# Nanobody mutations against a rubredoxin-like domain-containing protein

The target is a rubredoxin-like domain-containing protein from Bacteroidota.

Target sequence: MPLWFCRVCGLDYDESPWGPDEHTPDHTLCGCCGAEFGYHDATPASARQFRAQWLASGAGWFYPNLRPASWQPAEQLAQIPVAYQ

Starting nanobody, numbered sequentially rather than by an antibody scheme: EVQLVESGGRLVRTGGSLRLSCAASGSTSSISLNGWFRQAPGKEREVVALIPNGFDFTWHADFVKGRFTISRDNAKNTVYLQMNSLKPEDTAVYYCAAVDFEIGKTYWGQGTQVTVSS

Predicted starting complex, target first:
Amino acid sequence: MPLWFCRVCGLDYDESPWGPDEHTPDHTLCGCCGAEFGYHDATPASARQFRAQWLASGAGWFYPNLRPASWQPAEQLAQIPVAYQ
Amino acid sequence: EVQLVESGGRLVRTGGSLRLSCAASGSTSSISLNGWFRQAPGKEREVVALIPNGFDFTWHADFVKGRFTISRDNAKNTVYLQMNSLKPEDTAVYYCAAVDFEIGKTYWGQGTQVTVSS
Repeated sequence: MPLWFCRVCGLDYDESPWGPDEHTPDHTLCGCCGAEFGYHDATPASARQFRAQWLASGAGWFYPNLRPASWQPAEQLAQIPVAYQ
Repeated sequence: EVQLVESGGRLVRTGGSLRLSCAASGSTSSISLNGWFRQAPGKEREVVALIPNGFDFTWHADFVKGRFTISRDNAKNTVYLQMNSLKPEDTAVYYCAAVDFEIGKTYWGQGTQVTVSS
């Protein structure tokens, strides 16, 4: 199955938190940027606004224990879906 | 600490071009990502373009793709934003930023005003 990527920060997921139809968000939080799926990422504008806030605060991980030791932030940002860039 | 100084903002006509510069000084070796943000009156600050350190990759917001280009001159410790085909909606204060992902800190410049007249 194809990977799903956070609309704000590009973190990959095995399953879409927006469901298979991309219309049923589960309202969990992205482990990297902390965006709520179905709220902060509901539109391209809201995703860009939250991304700006996340980057302005130093781009911290919402769940710090999930951060890989060799985290590649540039490669992750490249994964943001084009519609939400 | 990192200090950032923007320059180049001015009044230009619709369709015009402008190049912004962001000179960095201080302890810049720890910076992971450089970027340009903007804030128009009455609006939230938004990301315009990003350039990571050490990767041949740039990111541009959809509303500026094809018109704006971020670049960096590592020898001068300077980040640029080339702005073409300017529109009145591009009017904003433009800020450069430097992000240190390891300590979770973002450094900001003072901002430079860009005004696009119709």

All structures and effects described here are computed, and none has been confirmed by experiment.

## Phe101Leu

Phe101, in the binder's CDR3, rests against target Ala59, Trp71 and Pro73, and its backbone hydrogen-bonds to target Arg67. After Phe101Leu, the binder is predicted to bind more loosely. The mutant cannot be placed reliably on the target. Leucine probably covers this nonpolar patch less well than a broad aromatic ring, and the starting design remains the running best.

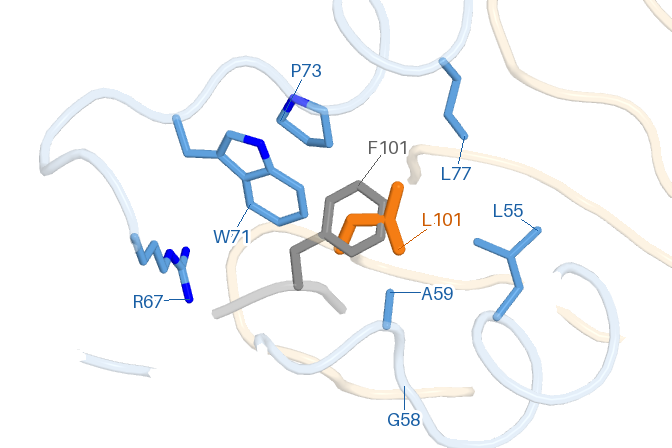
Phe101Leu, with the old side chain gray, the new one orange and target residues blue, including Ala59, Arg67, Trp71 and Pro73. In every panel, a dashed line is a polar contact in that particular model; only those that persist from model to model count as bonds in the text.

## Pro52Ser and Val99Trp

Pro52 in CDR2 sits against target Ala74, and Val99 in CDR3 against target Gly58. The combined Pro52Ser and Val99Trp change seems to help predicted binding, and both mutations are carried forward.

Ser52 only grazes Ala74, while Trp99 covers target Leu55 and Gly58 and hydrogen-bonds to the Leu55 backbone. Binder Glu102 loses its salt bridge to target Arg67, and binder Thr106 loses its bond to that same Leu55 backbone and its packing against target Ala56. The indole, offering both surface and a hydrogen-bond donor, is a plausible contributor, but neither mutation is tested alone.

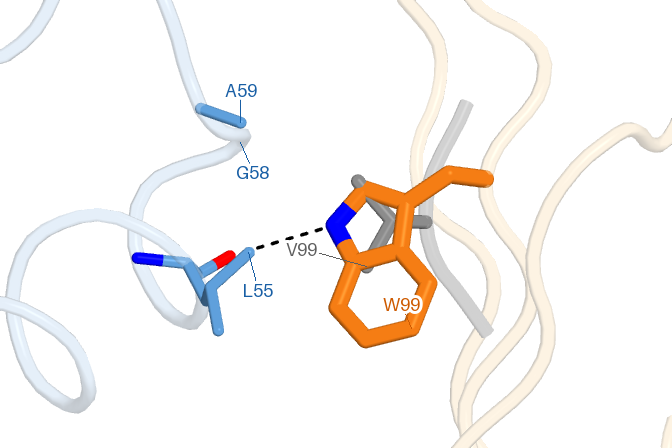
Val99Trp beside target Leu55, Gly58 and Ala59.

## Leu33Tyr

Leu33, in CDR1, makes only light contact with target Leu77. When Leu33Tyr is introduced into the running best, predicted binding declines sharply. No dependable model of the complex emerges. A long ring with a polar tip may not fit the space that leucine occupies, and Leu33 stays.

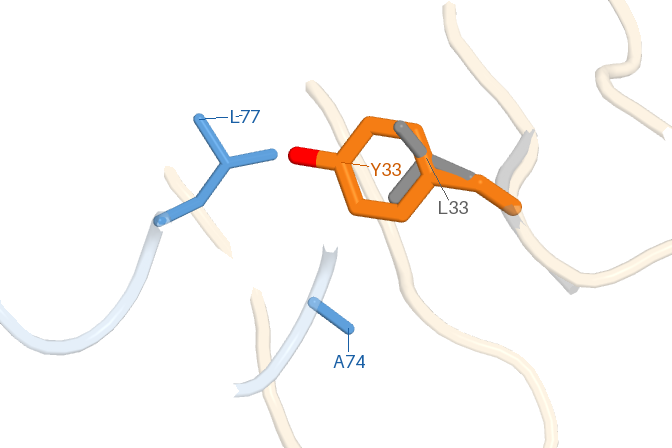
Leu33Tyr laid onto the earlier design's pose, near target Ala74 and Leu77.

## Leu33Ile and Glu102Asn

Binder Leu33 brushes target Leu77, and Glu102 in CDR3 brushes target Arg67. The prediction flags Leu33Ile with Glu102Asn as probably looser than the running best, so neither is kept.

Ile33 retains the light contact, Asn102 has no stable partner, and binder Glu44 loses a hydrogen bond to target Gln49. Either the different branching at position 33 or the loss of negative charge near Arg67 could be responsible.

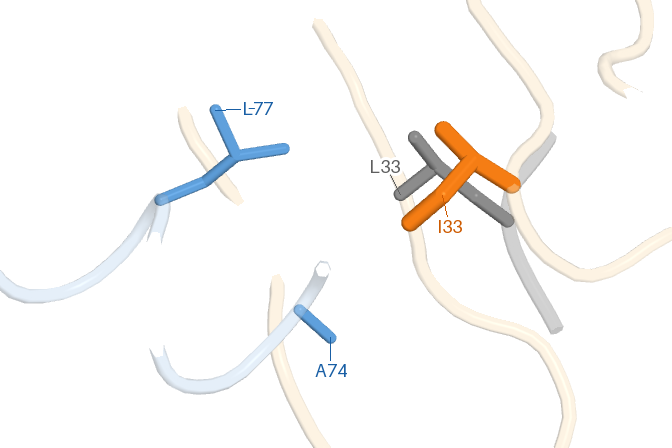
Leu33Ile with target Ala74 and Leu77.

## Ser52Phe

Ser52 in CDR2 just reaches Ala74, on a target helix. With Ser52Phe under evaluation, the result is a much looser predicted binder than the running best. Its position on the target is uncertain. A phenyl ring is probably too bulky this close to the helix, and serine is retained.

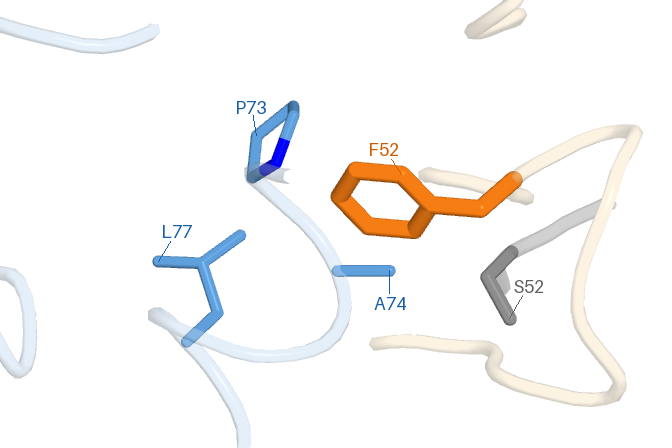
Ser52Phe with target Pro73, Ala74 and Leu77.

## Phe57Arg and Trp59Thr

In CDR2, Phe57 lies across target Ala74, Leu77 and Ala78, and Trp59 meets target Gln85. Computationally, the binder carrying Phe57Arg and Trp59Thr binds unfavorably compared with the running best, and both are dropped.

Arg57 forms a salt bridge with target Glu75, which binder Phe55 no longer lies against, and Thr59 still meets Gln85. Binder Leu33, Asp62 and Phe63 gain contacts with target Ala74, Gln85 and Arg48, respectively. These gains apparently fail to make up for removing two aromatic side chains, though the cost cannot be assigned to either one.

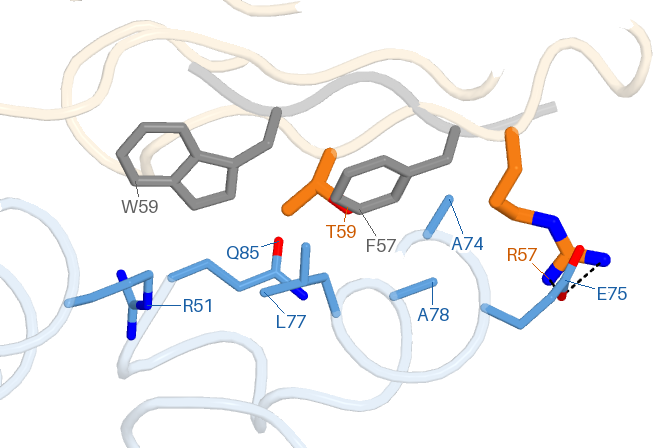
Phe57Arg and Trp59Thr among target Arg51, Ala74, Glu75, Leu77, Ala78 and Gln85.

## Phe57Thr

This mutant changes only binder Phe57, whose ring covers target Ala74, Leu77 and Ala78. After Phe57Thr, the binder is expected to bind much more tightly, and it becomes the running best.

Thr57 sits against target Ala74 and Glu75. Binder Ser52 now hydrogen-bonds to the Ala74 backbone, binder Leu33 meets target Pro73, and binder Trp59 shifts its packing from target Gln85 to Ala74. Binder Phe55 gives up its contact with Glu75. The smaller side chain seems to let its neighbors settle more closely against the helix.

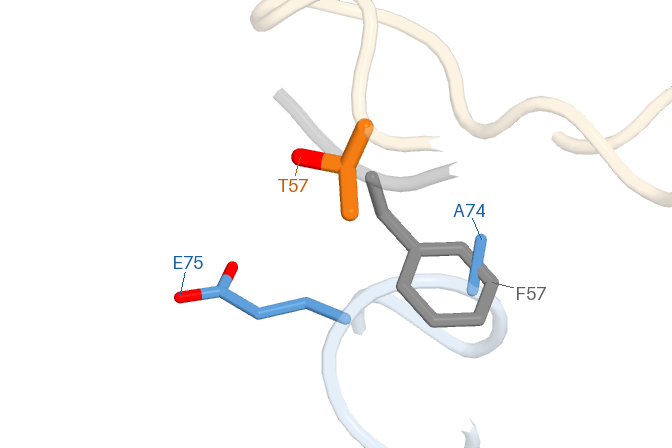
Phe57Thr near target Ala74 and Glu75, with the old binder laid onto the new pose.

## Leu33Tyr in the Thr57 background

Binder Leu33 now rests against target Pro73. The Leu33Tyr change seems to hurt predicted binding badly and is discarded. The mutant has no trustworthy pose. Aromatic rings often stack well on proline, but here there may be too little room for one.

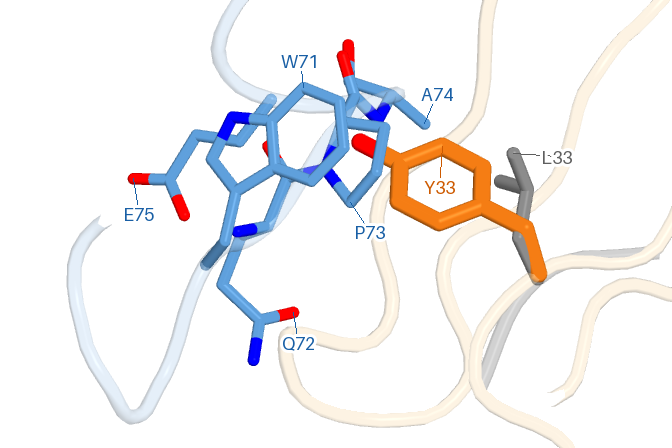
Leu33Tyr laid onto the earlier design's pose, beside target residues Trp71 through Glu75.

## Ser52Thr and Asn53Val

In CDR2, Ser52 hydrogen-bonds to the backbone of target Ala74, and Asn53 lightly touches target Gln72. When Ser52Thr and Asn53Val are introduced into the running best, modelled binding declines steeply, so neither is adopted.

Thr52 merely skims Gln72 and Ala74, and Val53 finds no lasting contact. Binder Trp59 loses a hydrogen bond to target Gln85, while binder Glu44 gains one to target Gln53. Threonine's extra methyl may keep its hydroxyl from the Ala74 backbone, although valine could also be disturbing the loop.

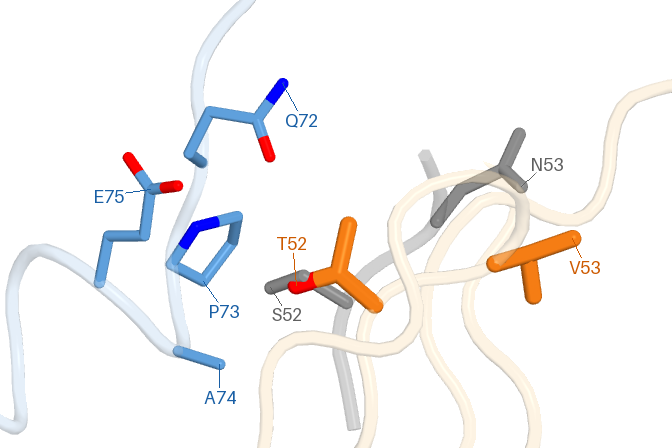
Ser52Thr and Asn53Val with target Gln72, Pro73, Ala74 and Glu75.

## Leu50Tyr and Ser52Tyr

Leu50 in CDR2 makes a nonpolar contact with target Leu55, while binder Ser52 bonds to the target's Ala74 backbone. The prediction flags Leu50Tyr with Ser52Tyr as probably far looser than the running best, which stands. The complex is too uncertain for contacts to be read. Two added rings likely crowd the interface, consistent with Ser52Phe, but the separate effect of Leu50Tyr is unknown.

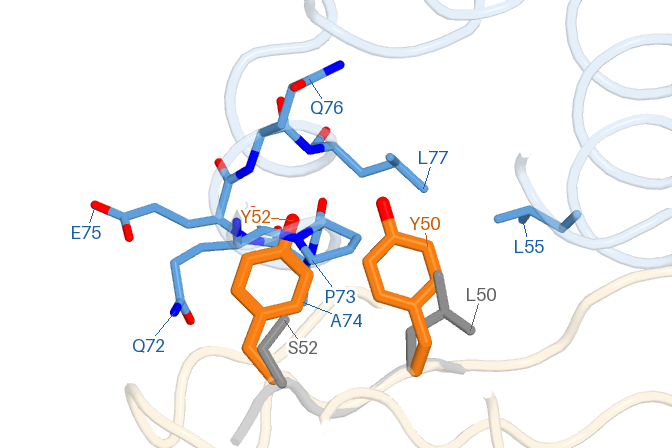
Leu50Tyr and Ser52Tyr laid onto the earlier design's pose, near target Leu55, Pro73, Ala74 and Leu77.

## Asn53Asp

Asn53 in CDR2 has a glancing contact with target Gln72. With Asn53Asp under evaluation, the result is a tighter predicted binder, which takes over as the running best.

Asp53 touches Gln72 just as lightly, and framework Glu44 gains packing against target Gln49. The local contacts do not explain the improvement; an effect of the added charge on the loop's shape is one possibility.

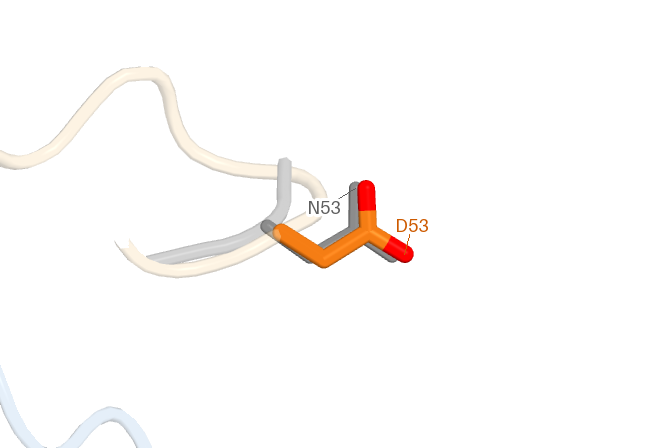
Asn53Asp, with no target residue close enough to be drawn.

## Leu33Tyr in the Asp53 background

Binder Leu33 still lies against target Pro73. Computationally, the binder carrying Leu33Tyr binds very unfavorably compared with the running best, so leucine stays. Again there is no reliable placement. The same result in three backgrounds suggests that tyrosine itself fits this site poorly.

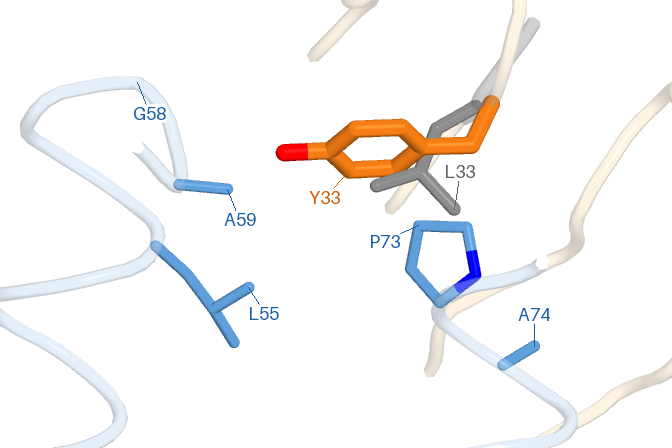
Leu33Tyr laid onto the earlier design's pose, with target Leu55, Gly58, Ala59, Pro73 and Ala74.

## Leu33Tyr and Gly54Glu

Binder Leu33 contacts target Pro73, whereas Gly54 in CDR2 has no consistent partner. After Leu33Tyr and Gly54Glu, the binder is predicted to bind far more loosely, and both are set aside. Its pose is unresolved. Tyrosine alone could account for the decline, so this mutant says little about glutamate at position 54.

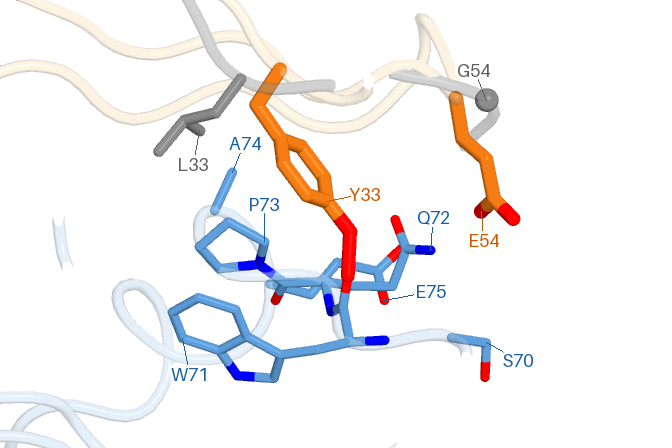
Leu33Tyr and Gly54Glu with target residues Ser70 through Glu75.

## Phe55Tyr

Phe55 in CDR2 no longer makes a stable contact with the target. The Phe55Tyr change seems to do essentially nothing to predicted binding and is not kept. Tyr55 is similarly unengaged, though the backbone of binder Gly54 gains a hydrogen bond to target Gln72. The added hydroxyl probably faces solvent.

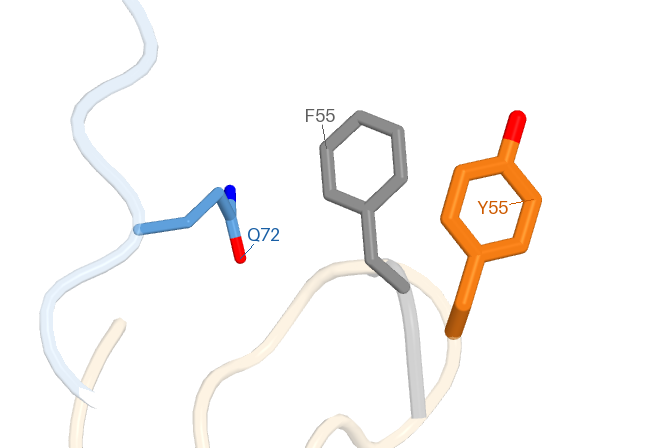
Phe55Tyr near target Gln72.

## Glu102Ser

Glu102 in CDR3, originally paired with target Arg67, now has no regular partner. When Glu102Ser is introduced into the running best, predicted binding holds steady, and glutamate is retained. Ser102 makes no lasting contact either, which suggests that this design does not depend on the original salt bridge.

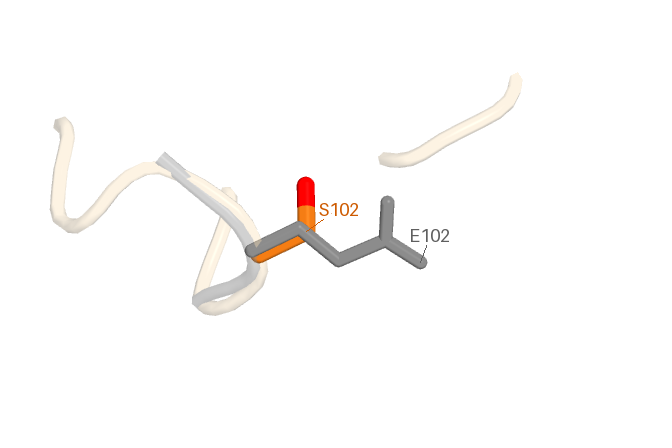
Glu102Ser, with no target residue near enough to be shown.

## Thr57Phe

Thr57 in CDR2 sits against target Ala74 and Glu75, and this mutation restores the starting residue. The prediction flags Thr57Phe as probably much looser than the running best, so threonine stays.

The ring contacts target Ala74 and Ala78, but binder Ser52 loses its bond to the Ala74 backbone. Binder Leu33 and Trp59 also lose their packing against target Pro73 and Arg51, respectively. This supports the idea that a bulky residue here keeps its neighbors from seating properly.

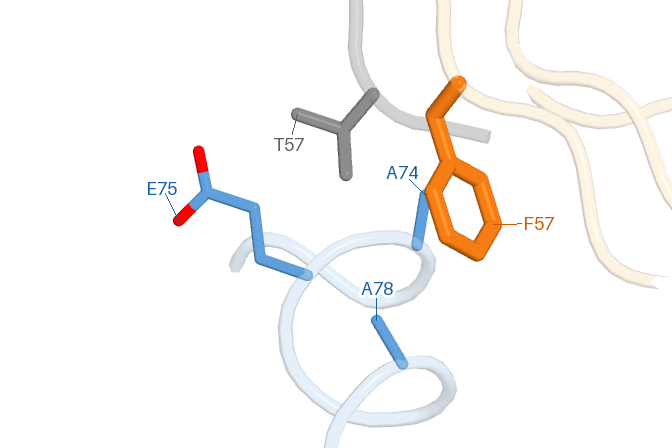
Thr57Phe with target Ala74, Glu75 and Ala78.

## Thr58Leu

Thr58 in CDR2 only skims target Ala74. With Thr58Leu under evaluation, the result is a far looser predicted binder, and the running best is unchanged.

Leu58 has no persistent target contact, and neighboring Trp59 loses its hydrogen bond to target Gln85. These changes hardly explain so large an effect. Threonine, which favors extended backbones, may help position binder Thr57 and Trp59.

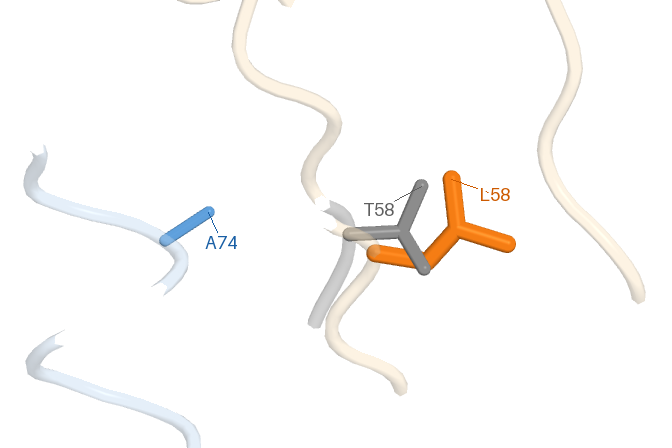
Thr58Leu beside target Ala74.

## Pro52Ser, Asn53Asp, Phe57Thr and Val99Trp combined

The overall best design carries these four mutations. Its interface is modelled with confidence, and its predicted binding is far better than that of the starting nanobody.

Final sequence: EVQLVESGGRLVRTGGSLRLSCAASGSTSSISLNGWFRQAPGKEREVVALISDGFDTTWHADFVKGRFTISRDNAKNTVYLQMNSLKPEDTAVYYCAAWDFEIGKTYWGQGTQVTVSS

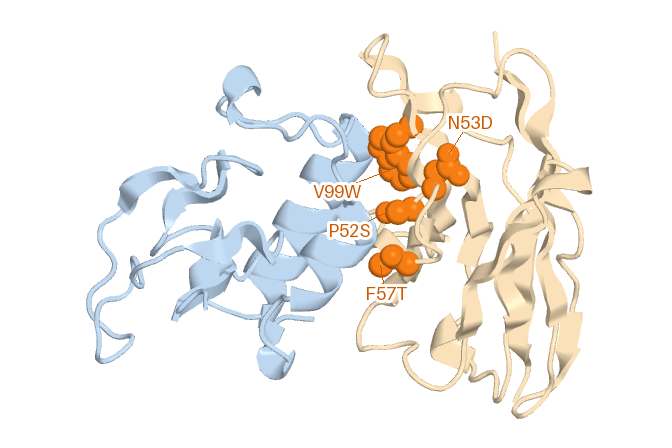
The whole final complex, with the target pale blue, the binder pale orange and the side chains that differ from the start as orange spheres.

## What the target wants from a binder

Around target Leu55 and the loop that follows it, the predictions favor nonpolar and aromatic side chains. Binder Phe37, Val47, Leu50 and Trp99 gather around Leu55, with Trp99 also bonding to its backbone, while binder Trp108 covers target Ala56. At binder position 101, facing target Ala59, Trp71 and Pro73, phenylalanine is preferred to leucine.

Along the target helix from Pro73 to Ala78, they favor a close fit: leucine at binder position 33, serine at 52 within hydrogen-bonding reach of the backbone, and a compact threonine at 57. Binder Trp59 spans target Arg51, Ala74 and Leu77 and hydrogen-bonds to the Leu77 backbone and target Gln85. At the margins, binder Glu44 bonds to target Gln49, aspartate is preferred to asparagine at binder position 53, and positions 55 and 102 tolerate tyrosine and serine, respectively.

The predictions argue against tyrosine at binder position 33, aromatic bulk at 52 or 57, and leucine at 58. Even a residue that scarcely touches this target can be costly to replace, and a smaller side chain can be the better choice when it lets its neighbors make contact.